The binder covers a patch of an actinomycete chorismate mutase made of the end of one helix, the loop after it, parts of the following helices and the arginine-rich C-terminal tail. Exposed hydrophobic side chains lie among charged ones across this surface. All statements about binding are inferred from predicted structures, and neither structures nor outcomes are measured.

Target sequence: MATPEVSAPIESIADGRARIDEIDSQLRELIAARRNISLDIQRYRLADGGPRIEHRRETQVLTSWSDELGAGGVDVARAVLGLCRGRMVR

Starting antibody Fv: VH: EVQLQQSGAELVKPGASVKLSCKASGYDFTAAINYWVKQRPGQGPEWIGEIAVAKLKTKFNEKFKSKATLTVDKSSSTAYIQLSSLTSEDSAVYYCSSLVMDDDTFDLFLYWGQGTTLTVSS VL: DVVMTQTPKFLLVSAGDRVTITCKASQSDLTYVAWYQQKPGQSPKLLIYYGSERATGVPDRFTGSGYGTDFTFTISAVQAEDLAVYFCQQDSDYSLTFGGGTKLEIK

The predicted pose of the binder on its target:
């Protein structure tokens, strides 16, 4: 349902902006949910002694975004990965 | 105040063993991963191994697997490294380091001890 | 084991100069490295993690970049207090590995 609705022609600039605002709201919610899951995974890694960076897993994420969105998708994926990792205070 | 206080300098003879300590305060030691790092003068650091304190899981650099034993005492928040069969190649500064996550903010904190100088000399 | 080859081993520069330090990894599946500063007589201090993120309180003249096998650390305008040895570090499924270090001196 969302895919056909997203591809429909806009009726005005105001209509297009409203549709973009709704998409951006959903993107923010999904990124927040992804961040919560990523931080929970990090908690398990600290308890189990796993690596701080799972390089192979991160490469798989970058590739999947690039396959869907092209070269610009890599830059977006890097930003999303950054937002979803815990901050190092020191 | 967070602190990793390491034991004092050691002077030992070749062939002996030594046990170095690293006492943690100011954070939840049992929720951390504790690391040990060797650094010889003019060289880059070498990771020796780690212990994830909650489950007592250890992981070692293969180079140090037969040289080093890592233990902890949860009740005193103290990590230990025991180095065996000492040679002059073991002369270095040994650092402990600790990685802990704040359960509320999920922020990560990486703390370092001040280092312990070990000299192996006949 | 991942080998981190760090260059150069030594830099002598003037205050205000731009400094570039590189680390090359022996494995191509790395995505990020960390960068540390170690001042004389001190333990290492984390500056950059996850390739490009600065730890809290680290000045913005310190930057990191790179993916795959080639990683770069830059000081945009060196200050006298930046006299130190700098190390890259990776964290993989197998081990933590450090570069050999770069000693930075200021004229």
């Amino acid at each position: 349902m969302a895919t056909p609705e997203v591809s429909a022609p806009i009726e005005s600039i105001a209509d297009g902006r409203a549709r973009i605002d709704e998409i951006d709201s959903q993107l923010r919610e999904l990124i927040a949910a992804r961040r919560n899951i990523s931080l929970d995974i990090q908690r398990y890694r600290l308890a189990d002694g796993g690596p701080r960076i799972e390089h192979r897993r991160e490469t798989q994420v970058l590739t999947s975004w690039s396959d869907e969105l092209g070269a610009g998708g890599v830059d977006v994926a890097r930003a999303v990965l950054g937002l979803c990792r815990g901050r190092m205070v020191r | 105040e967070v602190q990793l206080q390491q034991s004092g300098a050691e002077l030992v003879k070749p062939g002996a063993s030594v046990k170095l300590s690293c006492k943690a305060s100011g954070y939840d030691f049992t929720a951390a991963i504790n690391y040990w790092v060797k650094q010889r003068p003019g060289q880059g650091p070498e990771w020796i191994g780690e212990i994830a304190v909650a489950k007592l899981k250890t992981k070692f650099n293969e180079k140090f697997k037969s040289k080093a034993t890592l233990t902890v005492d949860k009740s005193s928040s103290t990590a230990y490294i025991q180095l065996s069969s000492l040679t002059s190649e073991d002369s270095a500064v040994y650092y402990c380091s600790s990685l802990v996550m704040d359960d509320d903010t999920f922020d990560l904190f990486l703390y370092w001890g001040q280092g312990t100088t070990l000299t192996v000399s006949s | 084991d991942v080998v981190m080859t760090q260059t150069p081993k030594f830099l002598l520069v003037s205050a205000g100069d731009r400094v570039t330090i590189t680390c090359k990894a022996s494995q191509s599946d790395l995505t990020y490295v960390a960068w540390y500063q170690q001042k004389p007589g001190q333990s290492p201090k984390l500056l950059i993690y996850y390739g490009s993120e600065r730890a809290t309180g680290v000045p913005d003249r310190f930057t990191g970049s790179g993916y795959g096998t080639d990683f770069t650390f830059t000081i945009s305008a060196v200050q006298a207090e930046d006299l130190a040895v700098y190390f890259c570090q990776q964290d993989s499924d197998y081990s933590l590995t450090f570069g050999g270090g770069t000693k930075l001196e200021i004229k």

Numbering is sequential along each chain and follows no antibody scheme. Binder residues are marked heavy or light, and all others belong to the target. At the start, heavy CDR-H3 touches the helix at Leu39 and Arg43 and hydrogen-bonds to the backbone of the tail, which spans Arg85 to Arg90. CDR-H2 presents lysines to Asp48, while the light chain covers Pro51 to Leu62 and the other side of the tail. Each round applies mutations to the template, meaning the best design so far.

With heavy Ala54Arg/Phe109Tyr, the variant is predicted to match the template as a binder. Heavy Arg54 in CDR-H2 only grazes Ala47, and nearby heavy Lys57 loses its salt bridge to Asp48. Heavy Tyr109 rests on Val89 and Arg90 just as the phenylalanine does, so its hydroxyl adds no evident contact. The starting design remains the template.

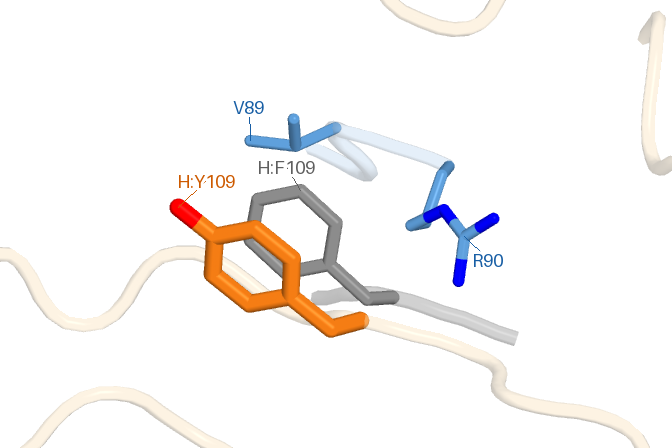
Heavy Phe109Tyr beside Val89 and Arg90, with the old side chain gray, the new one orange and target residues blue. Here and below, any dashes link polar atoms that lie close in one sampled model; the discussion ignores those that don't recur across predictions.

The effect of heavy Lys57Tyr with light Thr31His/Tyr32Pro is a predicted reduction in binding. The variant cannot be placed reliably, so its contacts are unknown. In the template, heavy Lys57 pairs with Asp48, light Thr31 hydrogen-bonds to His55, and light Tyr32 lies against Ile53, Glu58 and Arg85. Losing the charge, changing the hydrogen-bonding group or constraining CDR-L1 with proline could each contribute.

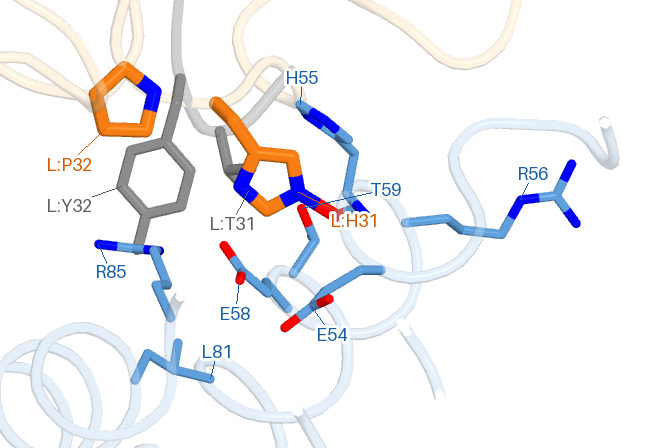
Light Thr31His/Tyr32Pro with the surrounding target residues, including His55, Glu58, Thr59 and Arg85.

Against the template, heavy Met101Gln/Phe109Tyr loses on predicted affinity. This complex also lacks a dependable pose. Since heavy Tyr109 is tolerated in the first round, suspicion falls on heavy Gln101. The methionine it replaces lies along Gln42 and Arg43, and a polar amide may fit their aliphatic stems less well.

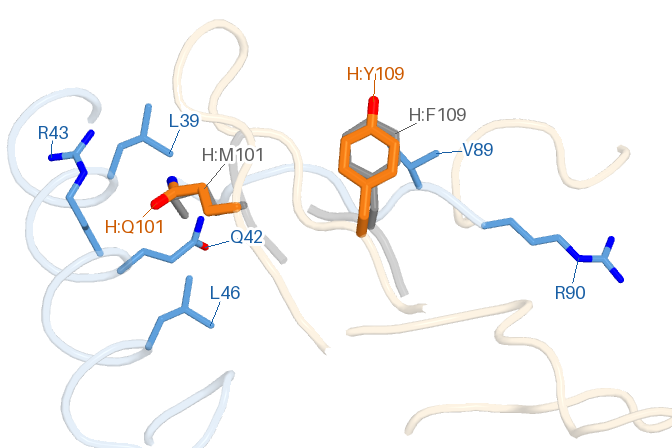
Heavy Met101Gln/Phe109Tyr shown with Leu39, Gln42, Arg43, Leu46, Val89 and Arg90.

As far as predicted binding goes, heavy Phe106Gly/Asp107Ser is about neutral. These CDR-H3 residues give up ring packing on Leu39 and Arg43 and a salt bridge to Arg87, and their small replacements only brush the target. Meanwhile light Thr56 gains a hydrogen bond to Arg87 and heavy Leu99 reaches Leu46, which may compensate. The template stays.

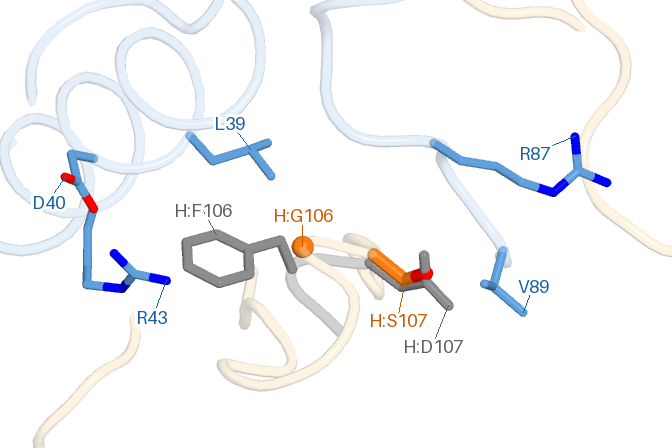
Heavy Phe106Gly/Asp107Ser near Leu39, Asp40, Arg43, Arg87 and Val89.

Assuming the binder acquires heavy Phe109Tyr and light Asp29Val/Asp91Glu, the modelled complex is more stable. Light Glu91 in CDR-L3 keeps the salt bridge to Arg52 but drops the aspartate's other contacts, and light Val29, like its predecessor, hardly meets the target. Around them CDR-L1 changes its hold: light Thr31 loses its hydrogen bonds to His55, light Ser28 gains one, and light Leu30 and Tyr32 make new contacts with Glu58. Heavy Tyr109 packs as before. The rearrangement may explain the gain, though no single mutation can be credited. All three enter the template.

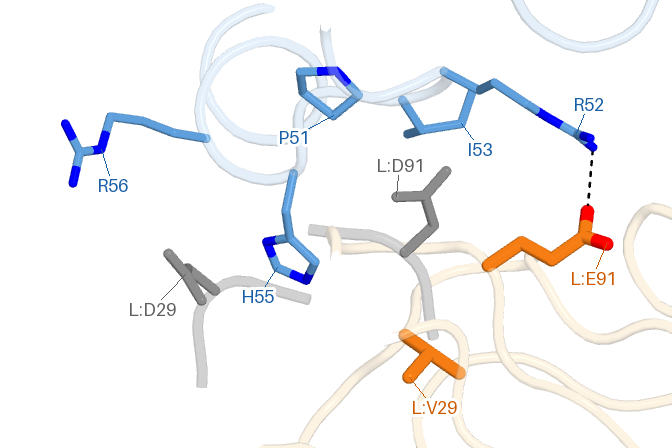
Light Asp91Glu and Asp29Val with Pro51, Arg52, Ile53, His55 and Arg56.

For binding to the target, heavy Leu108Glu with light Tyr49Gly is predicted to be detrimental. Heavy Glu108 keeps the backbone hydrogen bonds to Arg87 and Val89 and adds a salt bridge to Arg52, but no longer packs on Met88. Light Gly49, a framework position, loses the tyrosine's packing on Arg87 and Met88 and its hydrogen bond to the Met88 backbone. New charge pairing apparently cannot repay uncovering this methionine from both chains.

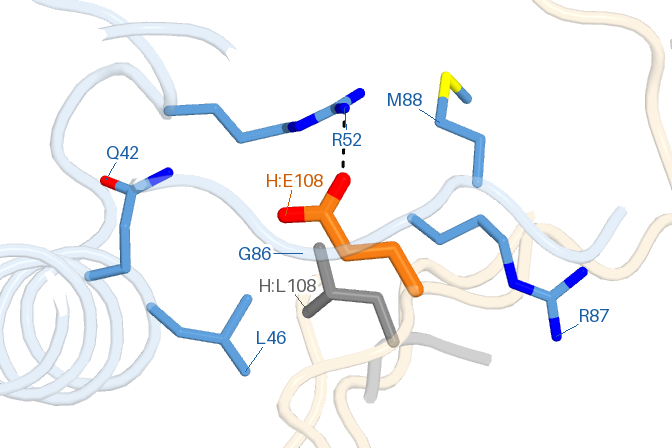
Heavy Leu108Glu among Gln42, Leu46, Arg52, Gly86, Arg87 and Met88.

If heavy Leu99Ser and light Tyr32Pro go ahead, the template is expected to be the better binder by a wide margin. No trustworthy pose emerges. In the template, heavy Leu99 at the base of CDR-H3 rests on Arg52, while light Tyr32 packs on Ile53 and hydrogen-bonds to Glu58 and Arg85. Shrinking both side chains plausibly removes support from the centre of the interface.

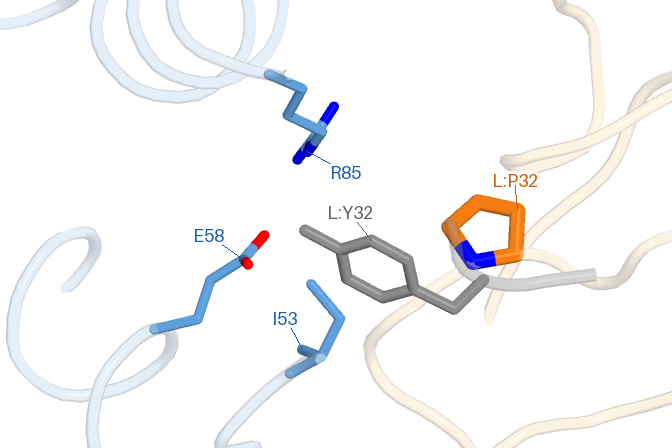
Light Tyr32Pro, laid onto the template's pose, with Ile53, Glu58 and Arg85.

The computed effect of heavy Asp107Gln with light Ser28Gln/Tyr49Asn is roughly neutral. Heavy Gln107 stays on Val89 without the Arg87 salt bridge, and light Gln28 loses the hydrogen bond to His55. Light Asn49 gives up the tyrosine's hydrogen bond and its Arg87 contact but still touches Met88. Heavy Leu99 also meets Met88, and light Arg54 forms a backbone hydrogen bond with Arg87, perhaps offsetting the losses. None of these mutations is kept.

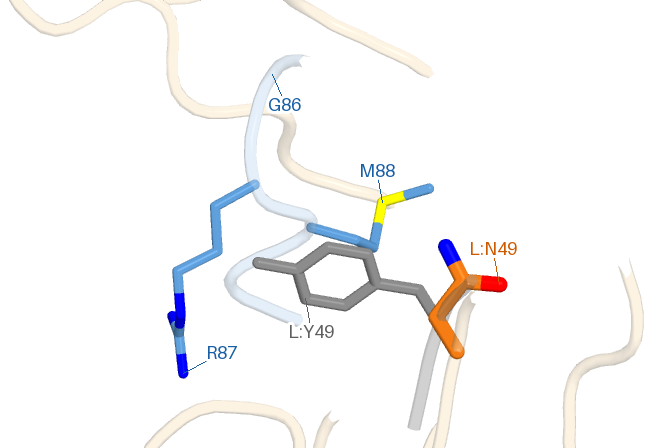
Light Tyr49Asn next to Gly86, Arg87 and Met88.

Against the template, heavy Phe106Tyr/Leu110Trp with light Leu30Lys loses on computed affinity. Heavy Tyr106 retains its packing and adds hydrogen bonds to Asp40 and Arg43. However, heavy Trp110 touches Met88 in place of the leucine's backbone hydrogen bond with Arg90, and light Lys30 leaves His55 and Glu58 for Thr59 and Leu62. The lost contacts may matter more than the new polar ones.

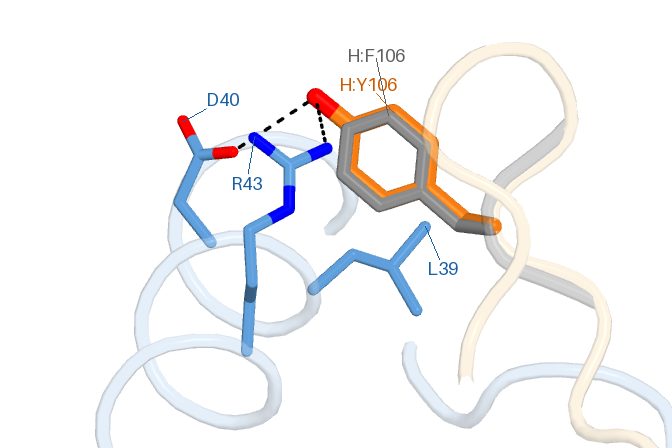
Heavy Phe106Tyr facing Leu39, Asp40 and Arg43.

As far as binding goes, light Tyr32Pro/Tyr49Trp is predicted to be detrimental. Light Pro32 makes no lasting contact, forfeiting the tyrosine's packing and its hydrogen bonds to Glu58 and Arg85. Light Trp49 spreads over Ile53, Arg85 and Met88 but lacks the hydrogen bond to the Met88 backbone. Every variant with light Pro32 has fared worse, which suggests that the tyrosine matters, although it is never changed alone.

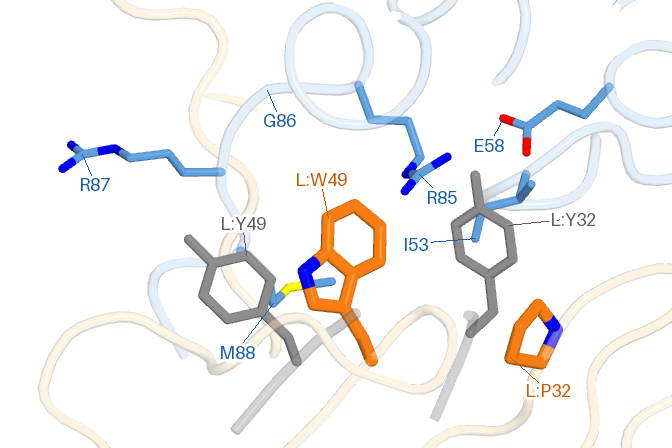
Light Tyr32Pro/Tyr49Trp with Ile53, Glu58 and the tail from Arg85 to Met88.

Assuming the binder acquires light Ala55Val/Asp93Glu, the complex is expected to be more stable. Light Ala55 in CDR-L2 only skims the tail, whereas valine packs on Arg90. Light Asp93 in CDR-L3 has no steady contact, but glutamate, one methylene longer, lies on Pro51, Ile53 and Glu54 and hydrogen-bonds to the His55 backbone. Both mutations seem to close gaps while preserving side-chain character, and both are carried forward.

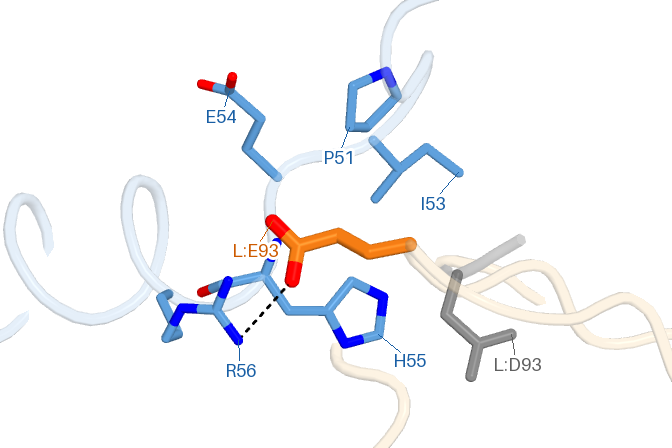
Light Asp93Glu beside Pro51, Ile53, Glu54, His55 and Arg56.

For binding to the target, heavy Ile33Thr/Ala54Arg is predicted to be beneficial. In CDR-H1, heavy Thr33 trades packing on Leu46 and Arg52 for hydrogen bonds to the Leu46 backbone. Heavy Arg54 keeps the alanine's contact with Ala47 and adds a backbone hydrogen bond there and a salt bridge to Asp48. Helix ends expose carbonyls, which suits such donors. The same arginine achieves little in the first round, so it may need the smaller threonine or the intervening changes to settle in. This variant becomes the template.

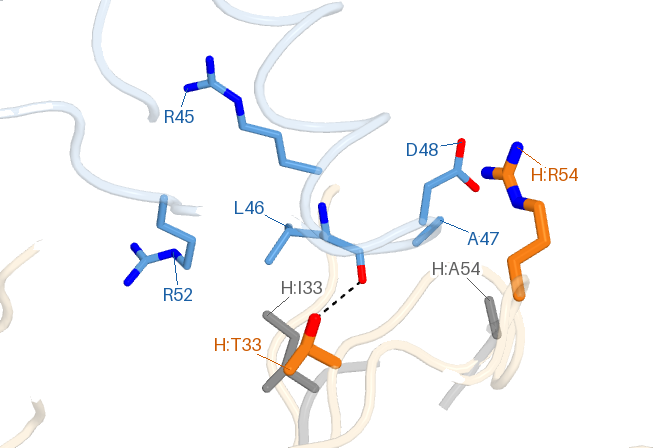
Heavy Ile33Thr/Ala54Arg with Arg45, Leu46, Ala47, Asp48 and Arg52.

If heavy Ala31Gly/Phe106Gly and light Gly51Ala go ahead, the variant is predicted to be about level with the template. Heavy position 31 only grazes Leu46 and Ala47 either way, and light position 51 stays clear of the target. Heavy Gly106 gives up packing on Leu39, and heavy Asp103 loses its salt bridge to Arg43. This edge of the interface again appears forgiving, and the template is unchanged.

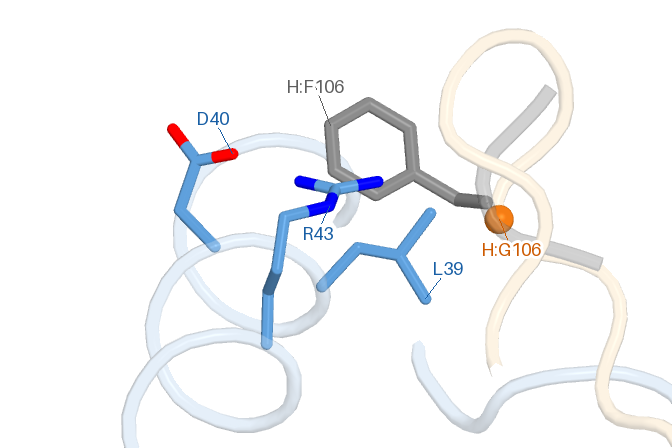
Heavy Phe106Gly near Leu39, Asp40 and Arg43.

The effect of heavy Leu108Tyr with light Tyr49Lys/Glu93Asp is a large predicted reduction in binding. Heavy Tyr108 reproduces the leucine's contacts, so these reveal no penalty for its bulk. Light Lys49 loses hold of Arg87 and Met88, and its positive charge may be unwelcome near the tail's arginines. Light Asp93 withdraws from Pro51, Ile53 and Glu54. Heavy Thr33 also loses its backbone-to-backbone bond with Leu46, so several parts of the interface seem to loosen together.

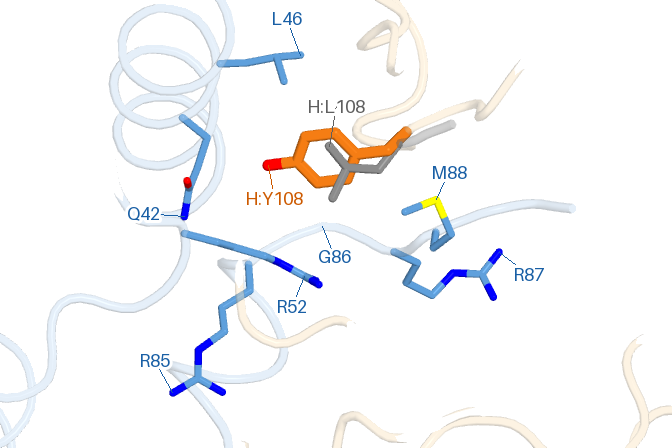
Heavy Leu108Tyr among Gln42, Leu46, Arg52 and the tail from Arg85 to Met88.

Against the template, heavy Ala52Pro with light Ser28Asn/Tyr50Ser loses on modelled affinity. Heavy Pro52 extends the alanine's contact from Asp48 to Gly49, which heavy Lys57 leaves, and light Asn28 gains a backbone hydrogen bond to His55. Light Ser50, however, scarcely reaches Arg85, where the tyrosine ring packs. That loss is a plausible cause, though proline may also strain CDR-H2.

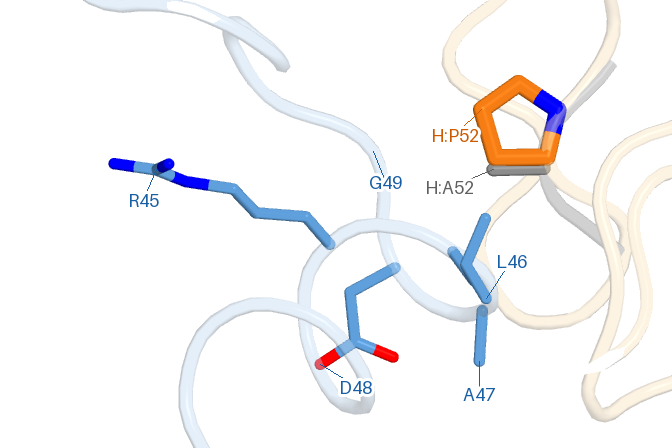
Heavy Ala52Pro with the target segment from Arg45 to Gly49.

As far as predicted binding goes, light Leu30Tyr/Tyr49His/Thr56Asn is detrimental. Light Tyr30 keeps His55 but loses Glu58. Light His49 retains only packing on Met88, and light Asn56 stays on Val89 without the threonine's hydrogen bonds to Arg87 and Met88. Light Tyr32 also lets go of Arg85, so the light chain's grip on the tail probably weakens along much of its length.

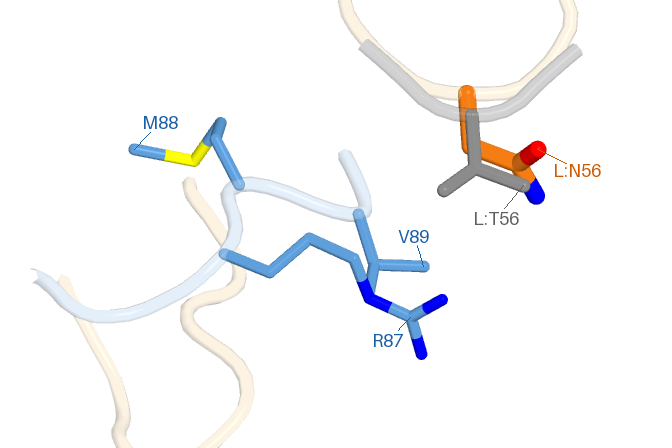
Light Thr56Asn beside Arg87, Met88 and Val89.

The best design overall carries heavy Ile33Thr/Ala54Arg/Phe109Tyr and light Asp29Val/Ala55Val/Asp91Glu/Asp93Glu. It is predicted to bind far better than the starting design, with moderate confidence in the modelled interface.

Final design: VH: EVQLQQSGAELVKPGASVKLSCKASGYDFTAATNYWVKQRPGQGPEWIGEIAVRKLKTKFNEKFKSKATLTVDKSSSTAYIQLSSLTSEDSAVYYCSSLVMDDDTFDLYLYWGQGTTLTVSS VL: DVVMTQTPKFLLVSAGDRVTITCKASQSVLTYVAWYQQKPGQSPKLLIYYGSERVTGVPDRFTGSGYGTDFTFTISAVQAEDLAVYFCQQESEYSLTFGGGTKLEIK

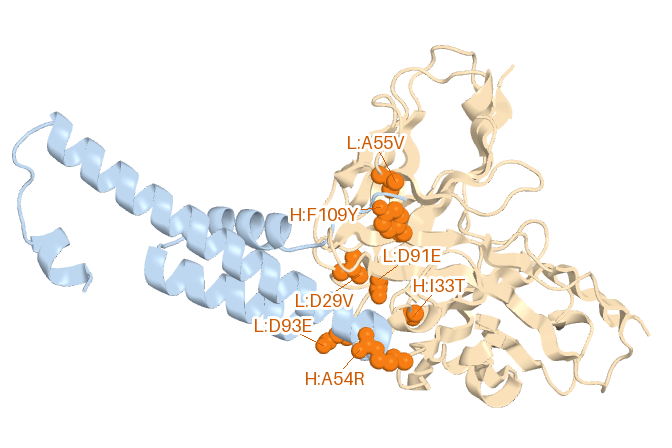
The final complex, with the target pale blue, the binder pale orange and side chains that differ from the start as orange spheres.

The predictions favor a binder that holds the tail from both chains. Heavy positions 108 and 110 supply backbone hydrogen bonds, while heavy Leu99 and Leu108 and light Tyr49 and Val55 give Met88 nonpolar cover. Light Thr56 adds hydrogen bonds, and light Tyr32 and Tyr50 set aromatic rings against Arg85. The loop from Pro51 to Glu54 suits glutamates at light 91 and 93, one pairing with Arg52 and the other long enough to lie on the loop. The helix end from Leu46 to Asp48 suits a small hydrogen-bond donor at heavy 33 together with basic side chains in CDR-H2. Heavy 106 and 107 tolerate smaller residues, and heavy 109 accepts phenylalanine or tyrosine.

Because mutations always come in groups, the cautions are inferences. The models disfavor proline at light 32, polar replacements for heavy Leu99 or Met101, and serine at light 50. Among the replacements for light Tyr49, only asparagine appears in a variant that keeps pace with its template. Above all, the predictions argue against trading away cover on Met88 or hydrogen bonds to the tail for extra polar contacts elsewhere.